# A Helical Minibinder for an HxlR-Type Protein

The target was an HTH hxlR-type domain-containing protein from Micromonosporaceae, where HTH stands for helix-turn-helix. The sequence used may represent a single domain of it.

Target sequence: MLQRAHQAIKPKWGREILDILSSEPLRYTDLLVRLGVVAADQPVHSRTFQATLVALTGQGLIEHRTKRVPPDYTLTNSGQRLVVALRHIEAWDQDHLAEQPGKSDSWRT

The site was a mostly helical surface bordered by loops, and the binder was a 69-residue minibinder that met it with two helices.

Starting binder sequence: SSSKKEELYQKLKKILKKILDIILNANEEEEEEDEEEEEEEAAENRAIIEAGLDEFAELWEELEALEAA

This is the structural model for those sequences.
């Protein structure tokens, strides 16, 4: 079949979107604004953002509530569970990598 | 003594990596997929994610028990 040019769309921002929505449902524009704050110096391209929203929705991690006025996005139960799991690992990393640097003692003096 | 805690931690990370890889692969550009194949793949992905989240919760409790000991 015809092969398109190599432009692969990756689920960039997936974790950040899940984190933002863990606090409250948001409509598209508010979510994009908050993502822009989190991304700081990195550009948030709208095509990438939209593709990630579609992927998260398709995997059942967020829901696009198109019947609301205005429409918004919210975490599903699975999405919330994933956010909790990610936070557990990150907290573990913070507590254990800082005290167990993988060398004999602290690599920082 | 980090052997057992480290083993559990690595398992937990593998579960999350598997889930995140499903999300990554769902974003790949595919022009020839039909609706039946796409719908079947999505259902499989959701099932894998749900099973992974269940396993994560069980192993996390085990890891916390070792940490508290």
């Amino acid at each position: 079949m015809l092969q398109r040019a190599h432009q692969a769309i990756k689920p960039k921002w997936g974790r950040e979107i899940l984190d933002i929505l863990s606090s409250e449902p948001l409509r598209y524009t508010d979510l994009l604004v908050r993502l822009g704050v989190v991304a700081a110096d990195q550009p948030v391209h709208s095509r990438t953002f939209q593709a990630t929203l579609v992927a998260l929705t398709g995997q059942g991690l967020i829901e696009h509530r198109t019947k609301r006025v205005p429409p918004d996005y919210t975490l599903t139960n699975s999405g919330q569970r994933l956010v909790v799991a990610l936070r557990h690992i990150e907290a573990w990393d913070q507590d254990h990598l800082a005290e167990q640097p993988g060398k004999s003692d602290s690599w920082r003096t | 003594s980090s052997s057992k805690k480290e083993e559990l931690y690595q398992k937990l990370k593998k579960i999350l990596k598997k889930i995140l890889d499903i999300i990554l692969n769902a974003n790949e550009e595919e022009e020839e997929e039909d609706e039946e194949e796409e719908e079947e793949e999505a259902a499989e992905n959701r099932a894998i994610i749900e099973a992974g989240l269940d396993e994560f919760a069980e192993l996390w409790e085990e890891l916390e028990a070792l940490e508290a000991a």

One target helix presented the nonpolar Leu82, Ala85, Leu86 and Ile89, with Ser78 and Arg81 toward one end and His88, Trp92, Asp93 and His96 toward the other. A neighboring patch included the target's Ala55, Leu56, Gln59 and Leu61, and a loop contributed Ile9 through Pro11.

Each variant carried one mutation and was compared with the parent, meaning the best design up to that point. All structures were modeled, and the effects on binding were estimated from them without experimental testing.

## The nonpolar core and its margin

Methionine in place of Ile49, on the binder's second helix, left predicted binding on par with the parent, and isoleucine stayed. Isoleucine had rested against target Gln59, whereas the longer, more flexible methionine reached target Leu61. Binder Ile19 also lost its contact with target Leu82, so the changes may simply have balanced out.

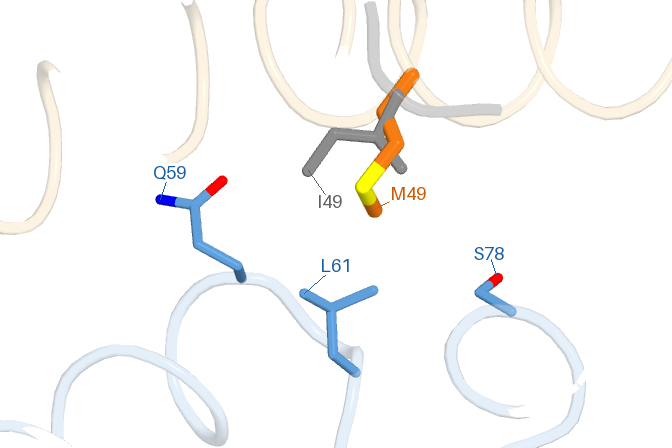
Methionine (orange) in place of binder Ile49 (gray), with target Gln59, Leu61 and Ser78 (blue). The close-ups each come from a single predicted structure, whose polar contacts are dashed; only those that persist from model to model count as bonds in the text.

In models of the complex, the variant with valine in place of Leu16, on the binder's first helix, bound about as favorably as the parent and was not adopted. Leucine had spanned target Ala85, Leu86 and Ile89, while the shorter valine reached only Leu86. The contacts did not explain why this loss was tolerated.

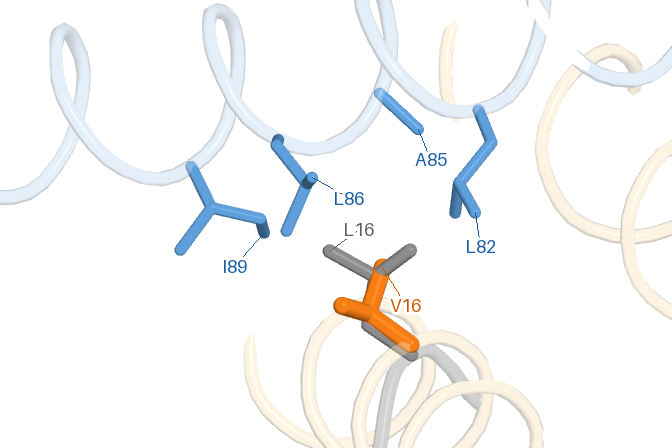
Valine in place of binder Leu16, with target Leu82, Ala85, Leu86 and Ile89.

Methionine in place of Ile22, also on the first helix, was computed to be inconsequential, and the parent stood. Either side chain only grazed target Gln59, which suggested that little depended on the choice between them. Binder Ala26 gained a contact with that glutamine, to no evident benefit.

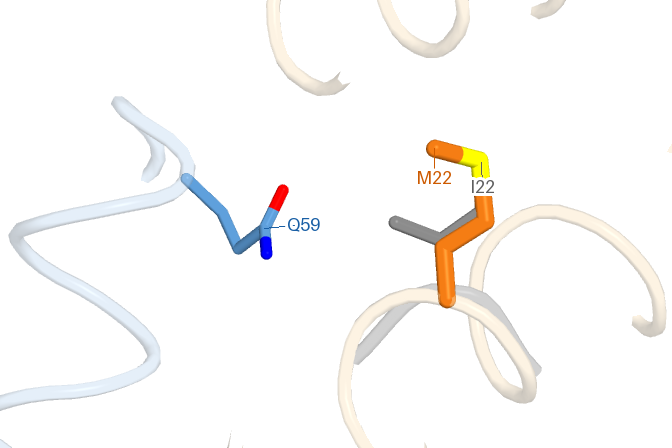
Methionine in place of binder Ile22, with target Gln59.

With phenylalanine in place of the binder's Leu16, the complex was expected to be less stable, so leucine remained. The ring kept the contacts with target Ala85, Leu86 and Ile89 and added Leu82. However, binder Ile19 lost its own contact with Leu82, and binder Lys13 parted from Ile89. Since the smaller valine had been tolerated, the ring probably crowded its neighbors: a side chain can touch more of the target while the interface as a whole suffers.

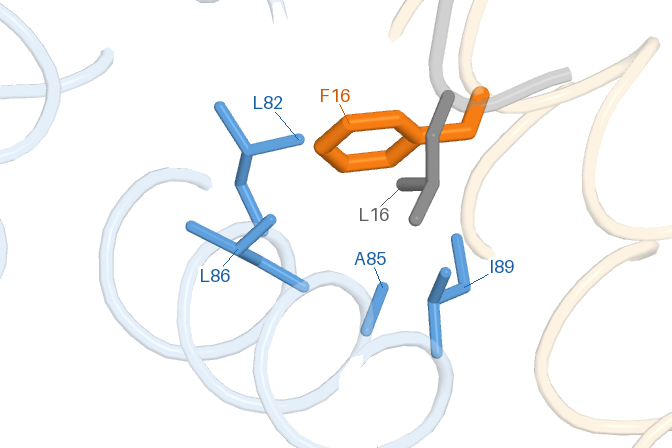
Phenylalanine in place of binder Leu16, with target Leu82, Ala85, Leu86 and Ile89.

Relative to the parent, tyrosine in place of Leu12 on the binder's first helix was predicted to disfavor complex formation strongly, and it was discarded. Leucine had lain against target Ile89. The variant could not be placed reliably on the target, so its contacts were unknown. Plausibly, a rigid ring with a polar hydroxyl did not fit a close nonpolar space.

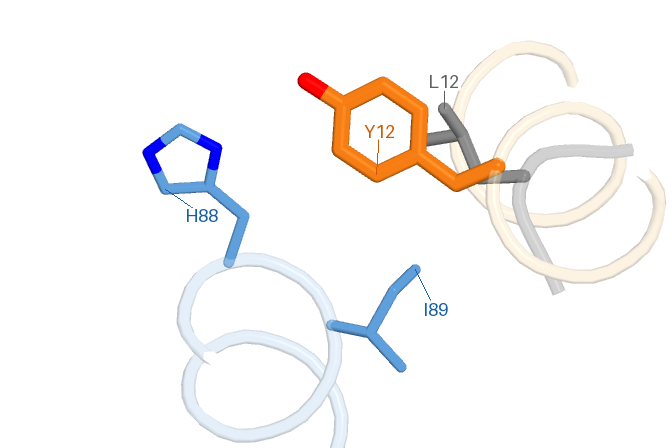
Tyrosine in place of binder Leu12, with target His88 and Ile89.

## The aromatic end of the site

Asparagine in place of Trp60, on the second helix, made the binder inferior to the parent in predicted binding. Tryptophan had leaned on the rings of target His88 and Trp92. Asparagine offered a hydrogen bond to His88 instead, and binder Phe56 lost its contact with that histidine. The small polar group apparently could not replace the surface buried by a broad indole ring.

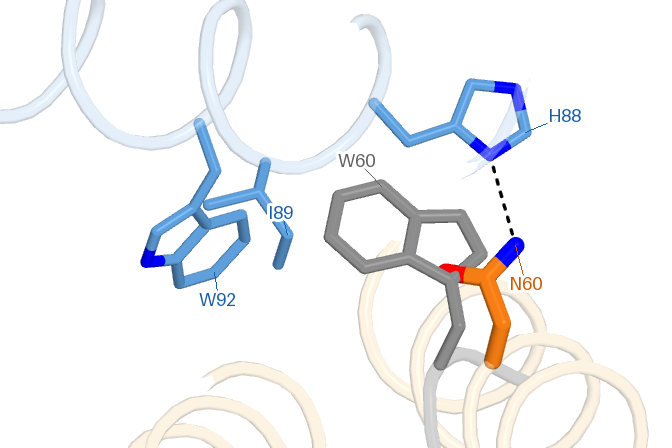
Asparagine in place of binder Trp60, with target His88, Ile89 and Trp92.

In the modeled complex, the variant with alanine in place of binder Trp60 bound less favorably than the parent. Alanine made no lasting contact with the target, and a new hydrogen bond from binder Glu67 to target Trp92 did not compensate. With both a polar and a nonpolar small residue falling short, the missing ring was the likely cause. Tryptophan was retained.

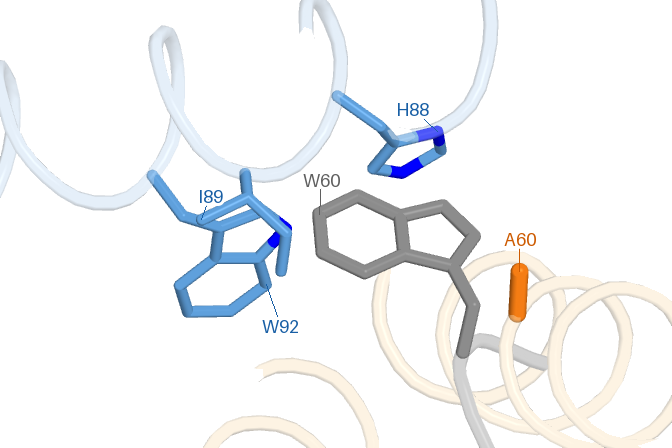
Alanine in place of binder Trp60, with target His88, Ile89 and Trp92.

## The rim of the interface

Glutamate in place of Ala57, on the binder's second helix, was computed to be beneficial, and this variant became the parent. Alanine had made no persistent contact, whereas glutamate formed a salt bridge with target Arg81, joining binder Glu50 and Asp54 around it. Arginine's broad, positively charged tip can engage several carboxylates. The added attraction presumably outweighed the loss of a hydrogen bond between Arg81 and the backbone of binder Leu53.

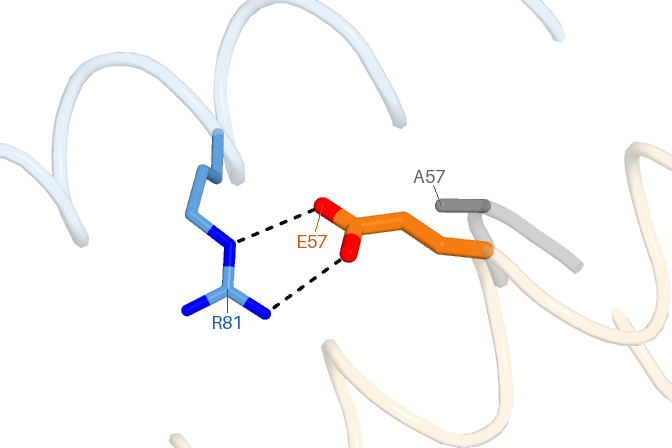
Glutamate in place of binder Ala57, with target Arg81.

Once the binder acquired glutamate in place of Leu20, on the first helix, the complex was predicted to be more stable, and the mutation was carried forward. Leucine had only brushed target Leu86, glutamate found no steady partner, and binder Lys13 lost its contact with target Ile89. These contacts did not account for the gain. Longer-range attraction to target Arg15 was one possibility, although no salt bridge was seen.

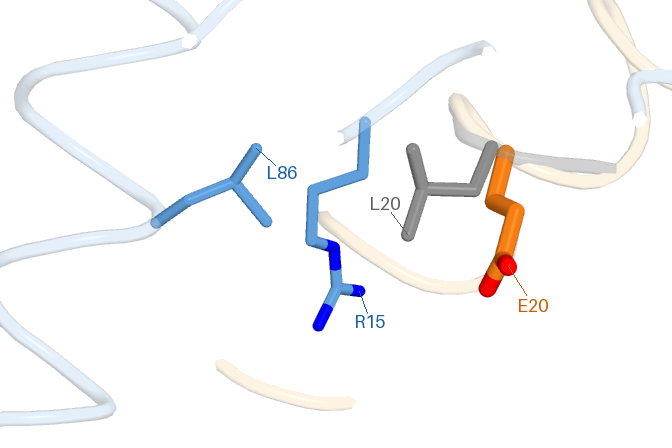
Glutamate in place of binder Leu20, with target Arg15 and Leu86.

Alanine in place of Asn27, farther along the same helix, seemed to favor complex formation in the models and passed into the parent. Asparagine had by this stage rested against target Ala55, while alanine lightly touched target Ala51 and Ala55. Elsewhere, binder Asn45 gained a hydrogen bond to target Gln59. Alanine suits a helix better than asparagine does, and its small size may also have let nearby residues settle.

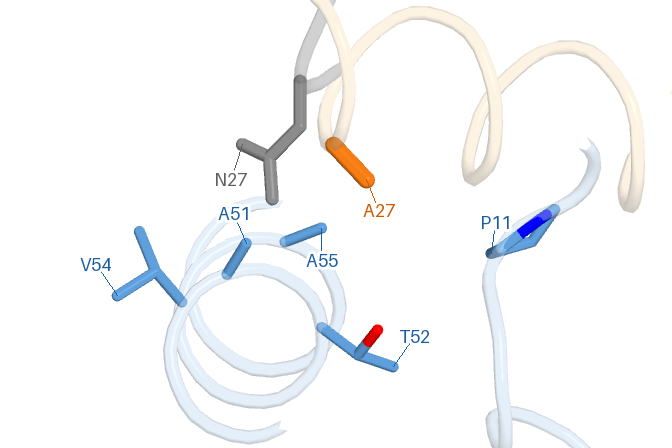
Alanine in place of binder Asn27, with target Pro11, Ala51, Thr52, Val54 and Ala55.

In terms of predicted binding, tyrosine in place of the adjacent Glu28 left the binder level with the parent and was not kept. Glutamate had skimmed target Ile9, and the tyrosine ring made fuller contact with it. Binder Leu24 lost its contact with that same loop residue, so one nonpolar partner seems merely to have replaced another.

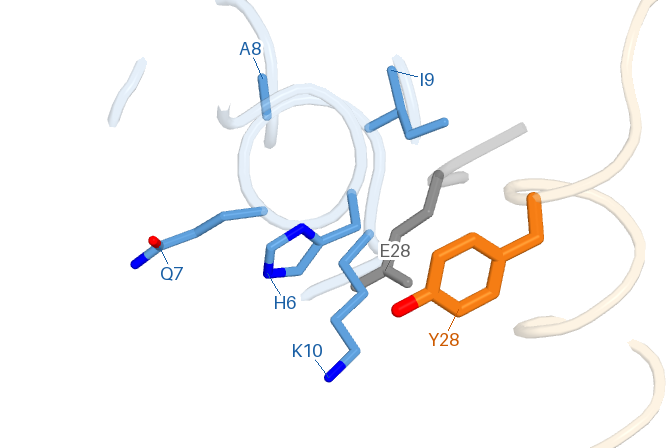
Tyrosine in place of binder Glu28, with target His6, Gln7, Ala8, Ile9 and Lys10.

## The face of the central target helix

The variant with leucine in place of Ile19, on the binder's first helix, bound less favorably than the parent in the models and was set aside. Isoleucine had sat firmly against target Leu82, which the new leucine hardly reached. Binder Tyr9 and Ile22 lost their packing against target Asp93 and Gln59, respectively, although binder Lys13 regained target Ile89. Because leucine and isoleucine are isomers, the position of the branch probably mattered more than size.

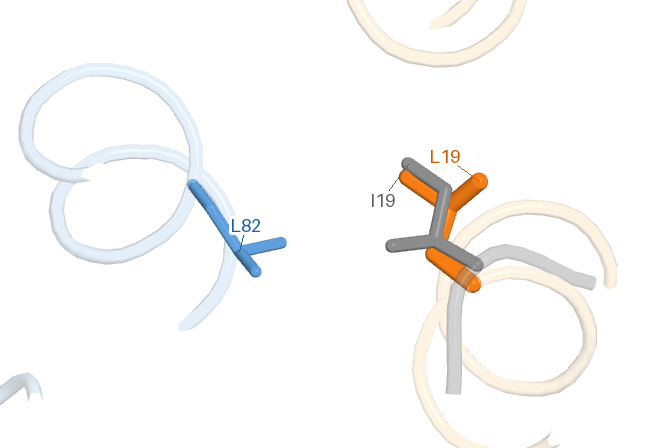
Leucine in place of binder Ile19, with target Leu82.

The computed verdict on threonine in place of Phe56, on the binder's second helix, was that it was detrimental, and phenylalanine stayed. The ring had covered target Ala85, His88 and Ile89, whereas threonine just grazed Ala85. Binder Leu16, Ile22 and Ile23 also lost contacts, while binder Lys5, Leu24 and Glu30 gained others at the edges. This suggested that the binder shifted when its central ring was removed, and that peripheral contacts were a poor substitute.

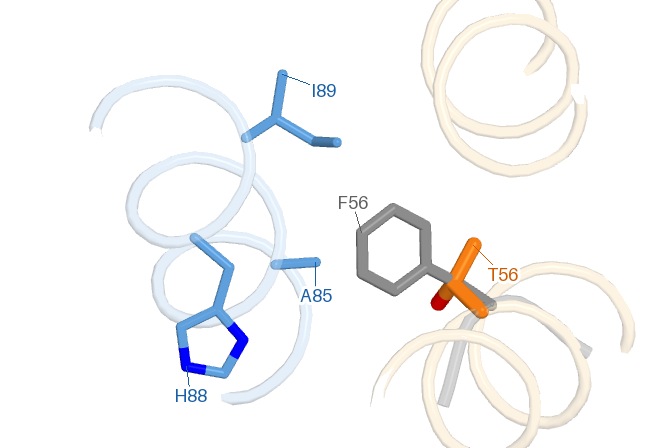
Threonine in place of binder Phe56, with target Ala85, His88 and Ile89.

With glutamine in place of binder Leu53, one helical turn earlier, the complex was expected to be less stable, and the parent was retained. Leucine had nestled among target Ser78, Arg81 and Leu82. Glutamine stayed against Arg81 and hydrogen-bonded to the side chain and backbone of Ser78, but gave up Leu82. Binder Glu50 meanwhile lost its hydrogen bond to Ser78 and its salt bridge with Arg81. The amide apparently sacrificed nonpolar contact while competing with existing polar interactions.

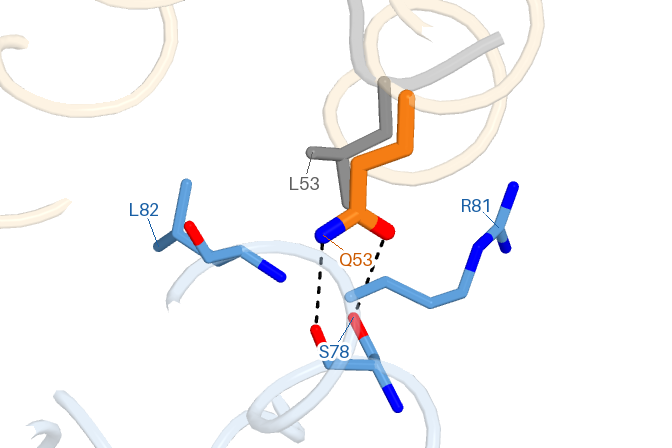
Glutamine in place of binder Leu53, with target Ser78, Arg81 and Leu82.

## The outer surface and polar flank

Isoleucine in place of Glu6, early in the binder's first helix, seemed to leave modeled complex formation unaffected and was not adopted. Neither residue made a sustained contact with the target, which probably explained why exchanging a charge for a nonpolar group mattered so little. Binder Lys5 came to rest against target Trp92 without changing the outcome.

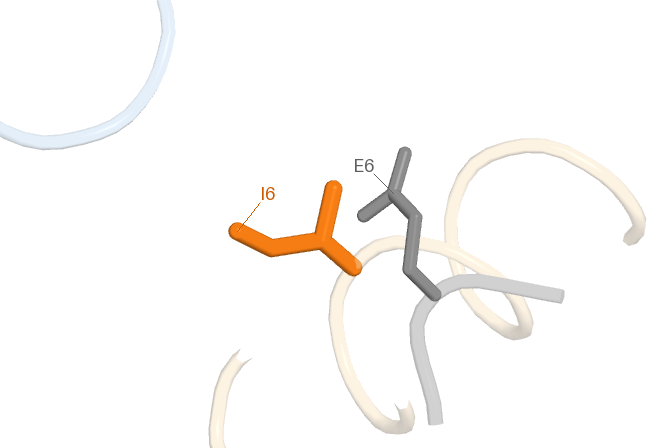
Isoleucine in place of binder Glu6, with no target residue near enough to be shown.

Leucine in place of Ala42, on the second helix, gave a binder predicted to be on par with the parent, so alanine remained. Alanine had lightly touched target Gly58 and Gln59, and leucine made firmer contact with Gly58 alone. Glycine has no side chain, so the larger residue may have found little surface to bury.

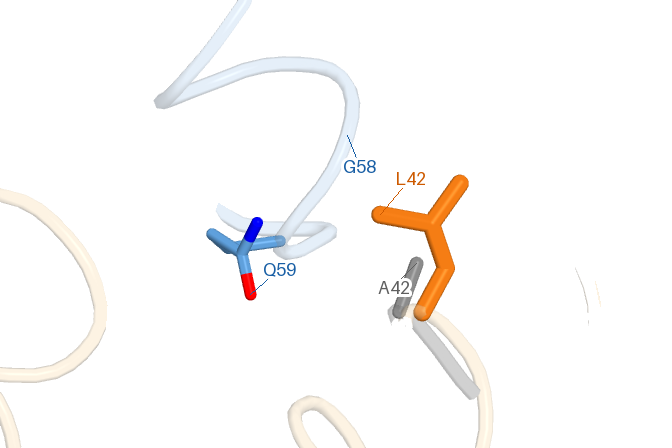
Leucine in place of binder Ala42, with target Gly58 and Gln59.

In the computed complex, the variant with lysine in place of Glu50, on the same binder helix, bound about as favorably as the parent and was not kept. Glutamate had formed a hydrogen bond with target Ser78 and a salt bridge with target Arg81, whereas lysine only brushed them. Binder Leu24 also lost contact with target Lys10. The contacts alone did not explain this tolerance of a charge reversal, though binder Asp54 and Glu57 may have been enough to satisfy the arginine.

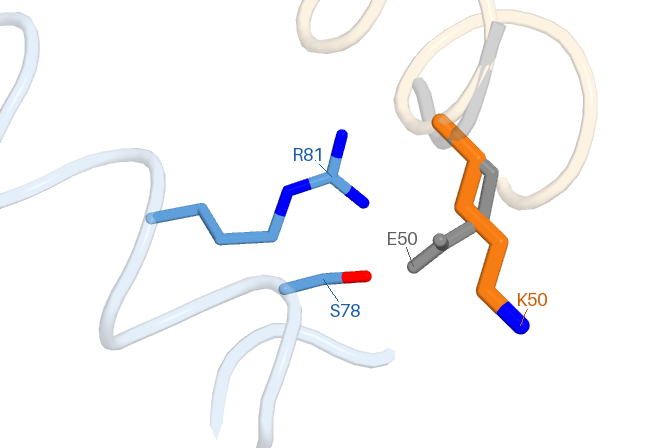
Lysine in place of binder Glu50, with target Ser78 and Arg81.

## The interface as a whole

The best design carried glutamate in place of Leu20, alanine in place of Asn27 and glutamate in place of Ala57. It was predicted to bind far better than the starting design, and its interface was modeled with confidence.

Final binder sequence: SSSKKEELYQKLKKILKKIEDIILNAAEEEEEEDEEEEEEEAAENRAIIEAGLDEFEELWEELEALEAA

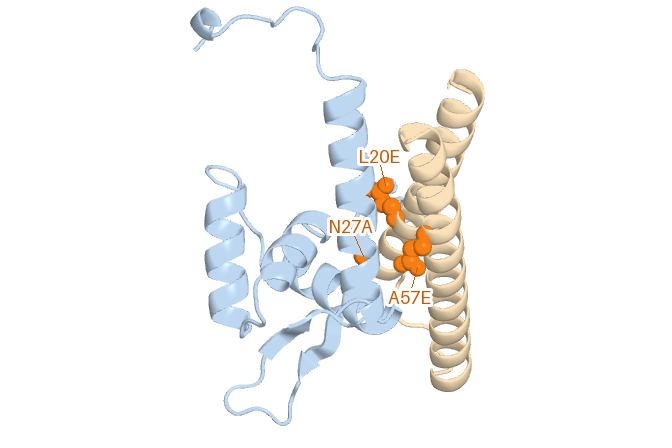
The whole final complex, with the target in pale blue, the binder in pale orange and the side chains that differ from the start as orange spheres.

The predictions favored a closely fitted nonpolar core, with binder Leu12, Leu16, Ile19 and Leu53 covering the target helix from Leu82 to Ile89. They also favored large aromatic side chains at binder positions 56 and 60, against target Ala85, His88, Ile89 and Trp92. Binder Tyr9, Ile23, Leu24, Arg46, Leu63 and Glu67 extended the interface but were never varied. Around the core, the models preferred glutamate at binder position 57 to pair with target Arg81, alanine at position 27 and, for less clear reasons, glutamate at position 20.

The predictions argued against aromatic bulk at binder position 16 and especially 12, altered branching at 19, a polar amide at 53, and small residues at 56 or 60. The mutations tried at binder positions 6, 22, 28, 42, 49 and 50 made little difference. For this target, the models favored preserving the shape of the core and adjusting charge and size at its rim.